Mutations in a nanobody directed at a bacterial AraC family transcriptional regulator

Target: MSLKISALRNLSAENTTYKQQLQEVQKLMAINYIKNYHIEIDEVAYLIGYSETSSFLRAFKKWTGQTITEFKETY

Starting nanobody: QVQLVESGGGLVQAGGSLRLSCAASGRTFRAFIVGWFRQAPGKEREIVGAIGIKGGLTYYADSVRGRVTISRDYAQNTVYLQMNSLKPEDTAVYYCAAFARRPGASDDDGGYLAYWGQGTQVTVSS

The site is mostly helical. In the starting complex, the nanobody's CDR3 lies against target Y18, K19, Q21, L22 and V25, while CDR2 covers target L28, M29, N32, Y33, Y37, Y46 and L47. Numbering is sequential along each chain and follows no antibody scheme. All structures and effects come from computation, not measurement. Each candidate carries mutations in the nanobody and is compared with the parent sequence, the best design so far, which changes only where stated.

L57A, in CDR2, is a predicted loss for binding. Leucine packs against target Y33, Y37 and L47 and makes a backbone hydrogen bond to Y33. Alanine keeps only the two tyrosine contacts, and the nanobody shifts, suggesting that the larger side chain helps seat this version of the loop.

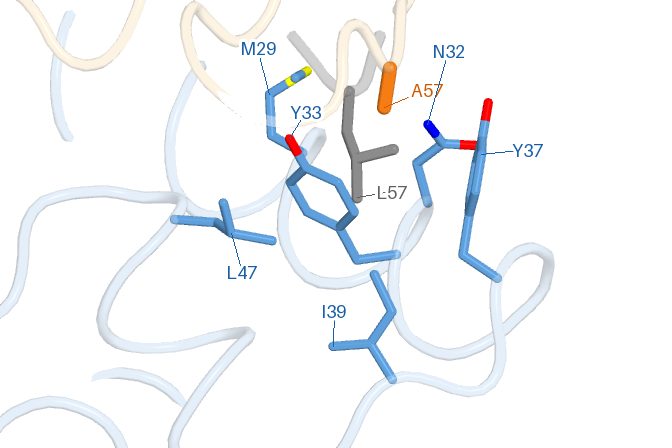
L57A near target Y33, Y37 and L47, with the old side chain in gray, the new one in orange and target residues in blue. The close-ups each come from a single predicted structure, whose polar contacts are dashed; some don't hold up in repeat predictions, and the text doesn't count them.

L113R, in CDR3, is modelled as destabilizing the complex. Neither side chain holds a steady target contact, so the effect appears indirect: the nanobody moves, and its F99 and Y112 lose target Q21 and K19, respectively.

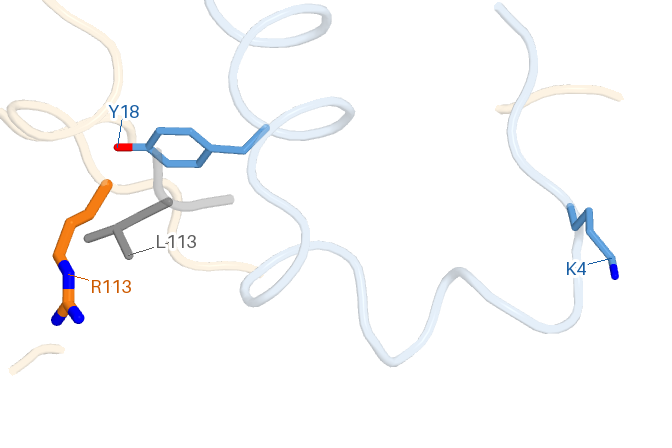
L113R with target K4 and Y18.

The L113Y candidate is predicted to bind more weakly than the parent sequence. Tyrosine only grazes target Y18, while binder F99 loses target Q21 and V25, and binder Y112 loses Y18. Both replacements suggest that leucine helps position its CDR3 neighbors.

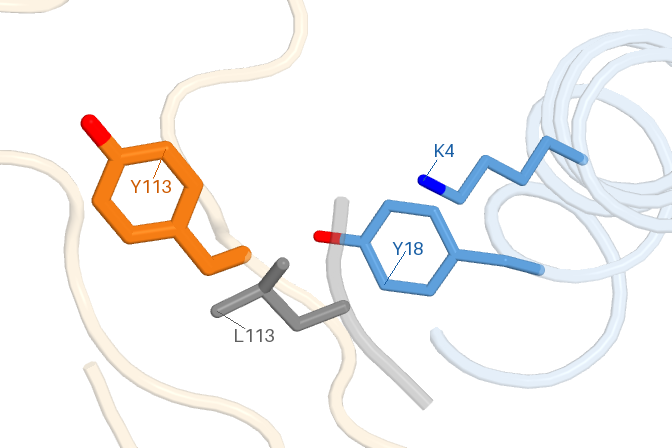
L113Y with target K4 and Y18.

With A50G/A100D, in CDR2 and CDR3, the modelled association is far less favorable, and no reliable binding arrangement emerges. In the parent, A50 packs on target M29 and A100 brushes target L22. Removing a methyl group or placing charge beside leucine could each be costly, but their effects cannot be separated.

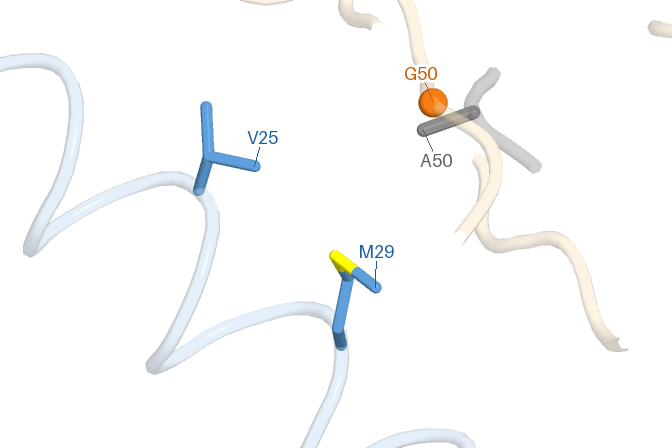
A50G with target V25 and M29.

R102P, in CDR3, is expected to weaken binding. Neither residue contacts the target steadily, yet binder I33, I47 and A50 lose target I48, L28 and M29, respectively. Proline may reshape the loop and so displace the nanobody.

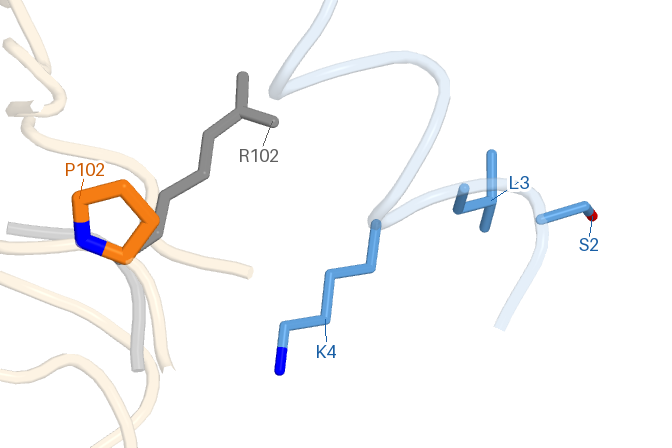
R102P with target S2, L3 and K4.

Y59R/Y112A is a large predicted loss and leaves no dependable model of the complex. In the parent, Y59 in CDR2 covers target L28, M29 and N32, and Y112 in CDR3 covers target Y18, K19 and L22. Two broad aromatic surfaces disappear together, so neither mutation can be blamed alone.

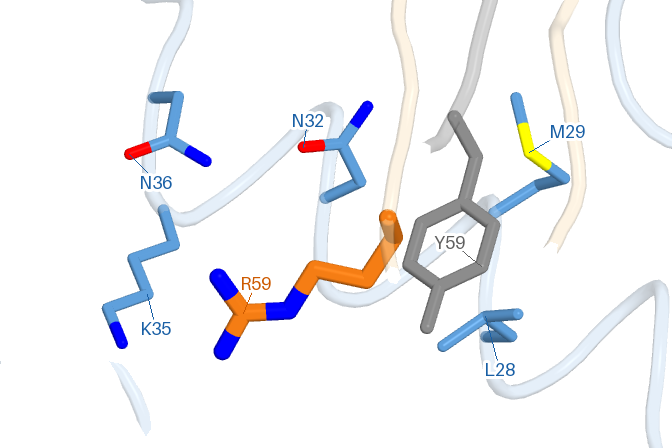
Y59R with target L28, M29 and N32.

T58P, in CDR2, is modelled as stabilizing the complex and gives the new parent sequence. Threonine's backbone hydrogen bond to target N32 gives way to light contact with N32 and Y37, and binder L57 loses target L47. These contacts do not explain the gain; proline may hold the loop in a favorable shape.

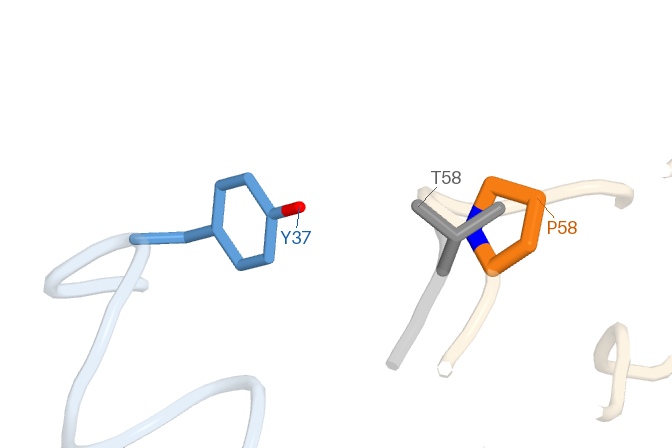
T58P with target Y37.

L57A, now made beside P58, is predicted to bind more tightly than the parent and is carried forward. Alanine retains both the backbone hydrogen bond to target Y33 and the packing on Y37. Leucine no longer reaches target L47 in this background, so its bulk may have become dispensable. The same mutation can thus have opposite effects depending on its neighbor.

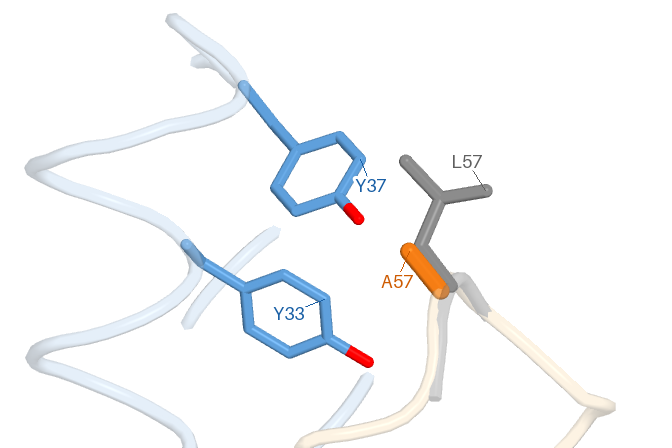
L57A with target Y33 and Y37.

With A57D, the modelled association is far less favorable. Aspartate keeps alanine's contacts and adds a hydrogen bond to target Y37, but the nanobody shifts: its Y112 loses target Y18 and K19, and its W116 loses a hydrogen bond to target Q21. One new bond probably cannot repay the cost of placing charge against an aromatic patch.

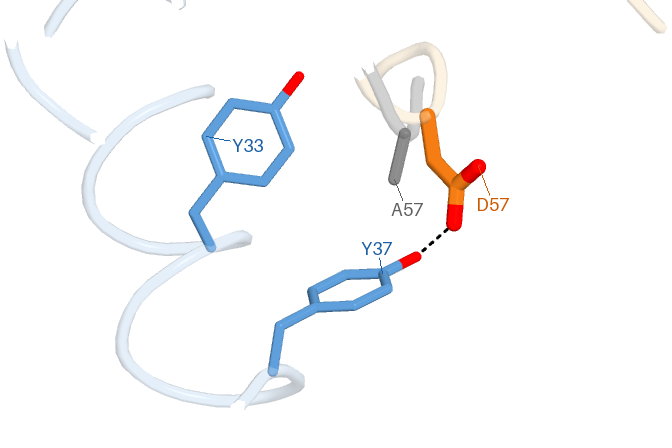
A57D with target Y33 and Y37.

P58S is expected to weaken binding. Serine restores the backbone hydrogen bond to target N32, and binder A57 gains packing on target Y33. Both serine and threonine make that bond yet fare worse than proline, which suggests that backbone restraint matters more here.

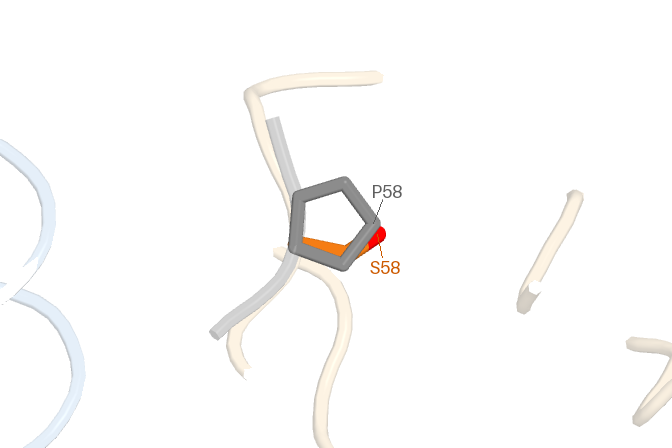
P58S, with no target residue close enough to be drawn.

G111K, in CDR3, makes essentially no difference to predicted binding and is not kept. Lysine, like glycine, only skims target N15, and binder D107 loses its packing on target Y50. The added side chain probably remains largely in solvent.

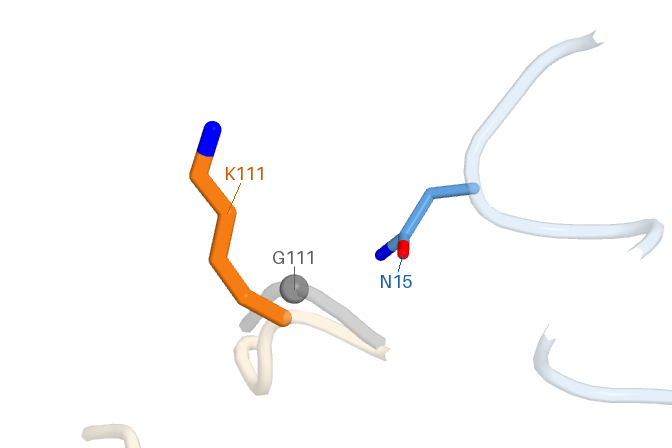
G111K with target N15.

A100I is modelled as destabilizing the complex. Despite its size, isoleucine loses alanine's light contact with target L22. The nanobody shifts, its F99 leaves target Q21 and V25, and its Y112 leaves target Y18. A branched side chain may disturb the CDR3 shape that presents these rings.

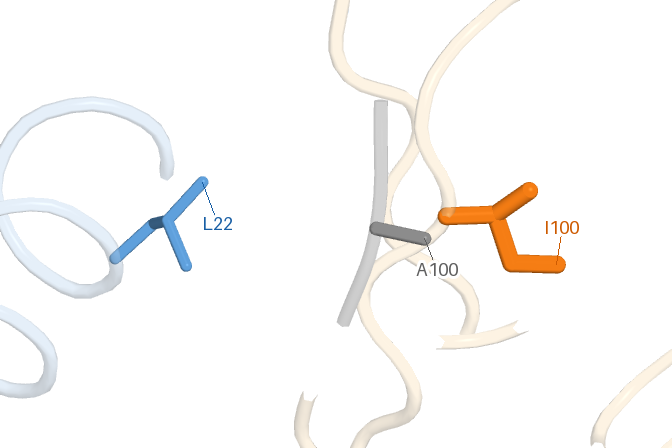
A100I with target L22.

The G52F candidate, altered in CDR2, is predicted to bind far more weakly than the parent. Glycine sits lightly against target M29 and L47, whereas phenylalanine packs on Y46 and L47. Binder I47, A50 and F99 meanwhile lose target L28, M29 and Q21, respectively, as though the ring wedges the nanobody out of place.

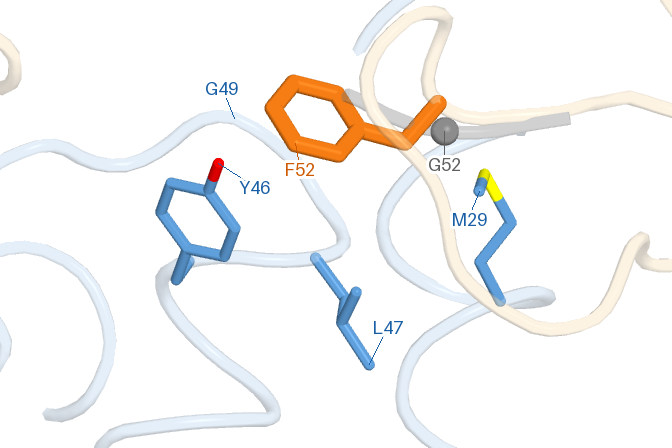
G52F with target M29, Y46, L47 and G49.

With K54R/G111R, the modelled association is more favorable, and both mutations enter the parent sequence. In CDR2, K54 packs only on target Y46. R54 packs on Y46, L47 and G49 and hydrogen-bonds to the backbone of Y46 and Y50, a role suited to arginine's several hydrogen bond donors. R111 still only grazes target N15, and binder I33 loses target I48. The contacts point to R54 as the likelier contributor, but it is not tested alone.

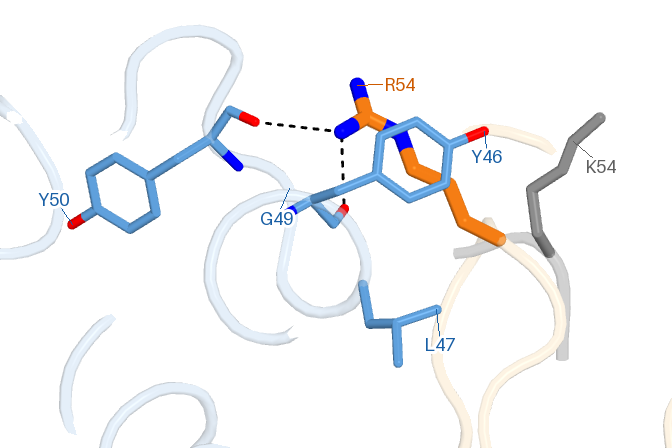
K54R with target Y46, L47, G49 and Y50.

Y112D/A114V, both in CDR3, is expected to weaken binding. In this parent, Y112 packs on target N15, Y18, K19 and L22 and makes a backbone hydrogen bond to N15. Aspartate keeps only L22, and the nanobody shifts. Valine packs on target Y18 as alanine does, so the missing ring is the more plausible cause, though the mutations are not separated.

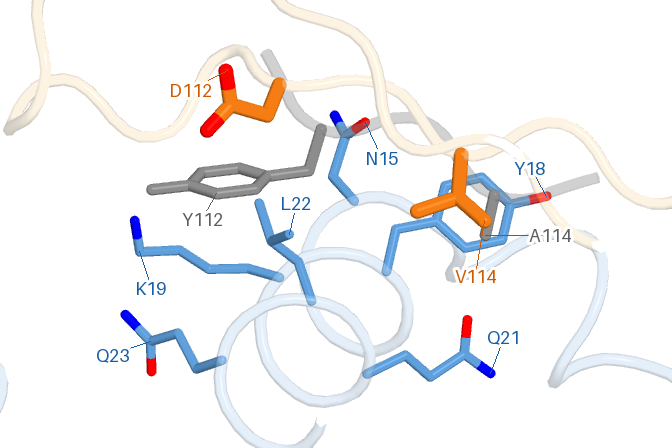
Y112D/A114V with target N15, Y18, K19 and L22.

I33L/Y112F is a large predicted loss for binding. In CDR1, L33 keeps target M29 and adds V25, but F112 retains only L22 of tyrosine's contacts. The nanobody moves, its F99 loses target Q21 and V25, and its W116 loses the hydrogen bond to Q21. Either the altered branching at 33 or the missing hydroxyl at 112 could be responsible, even though both changes look conservative.

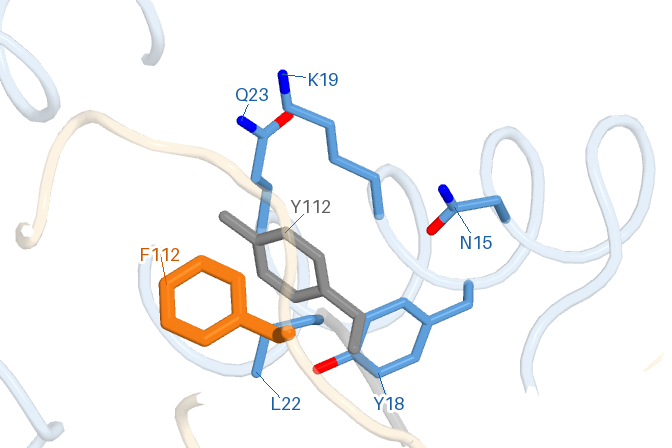
Y112F with target N15, Y18, K19 and L22.

The best design overall carries K54R/L57A/T58P/G111R. It is predicted to bind far better than the starting nanobody, and its interface is modelled with confidence.

Final nanobody: QVQLVESGGGLVQAGGSLRLSCAASGRTFRAFIVGWFRQAPGKEREIVGAIGIRGGAPYYADSVRGRVTISRDYAQNTVYLQMNSLKPEDTAVYYCAAFARRPGASDDDGRYLAYWGQGTQVTVSS

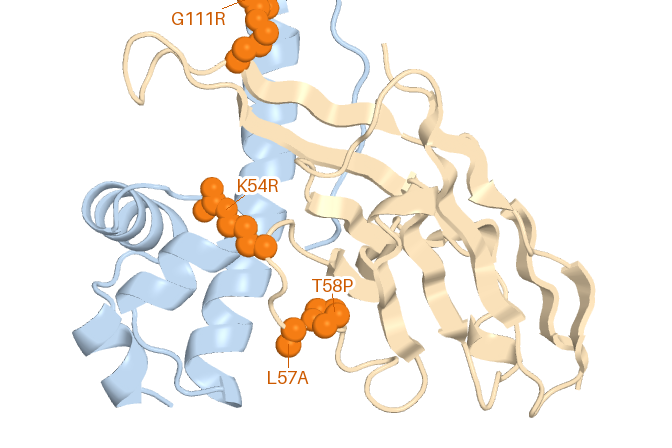
The final complex, with the target in pale blue, the nanobody in pale orange and the side chains that differ from the start as orange spheres.

For this target, the predictions favor aromatic and aliphatic cover along the helical face. Binder Y112 spans target N15, Y18, K19 and L22; F99 covers target Q21, L22 and V25; and Y59 covers target L28 and N32. Around them, binder I33 packs on target M29, I47 on target L28, A114 on target Y18 and F37 on target L3, while W116 hydrogen-bonds to target Q21. Support for these positions rests on contacts and paired mutations. In CDR2, the predictions favor proline at 58, a small uncharged residue beside it at 57 and, probably, arginine at 54 to reach the target backbone at Y46 and Y50. Binder position 111 appears to tolerate a positive side chain.

The predictions disfavor bulk at binder positions 52 and 100, negative charge at 57, and the tested replacements of R102 and L113, although those two make no steady target contact. New local contacts appear to be of little value when they displace the nanobody and loosen the hold of F99 and Y112 on the helix.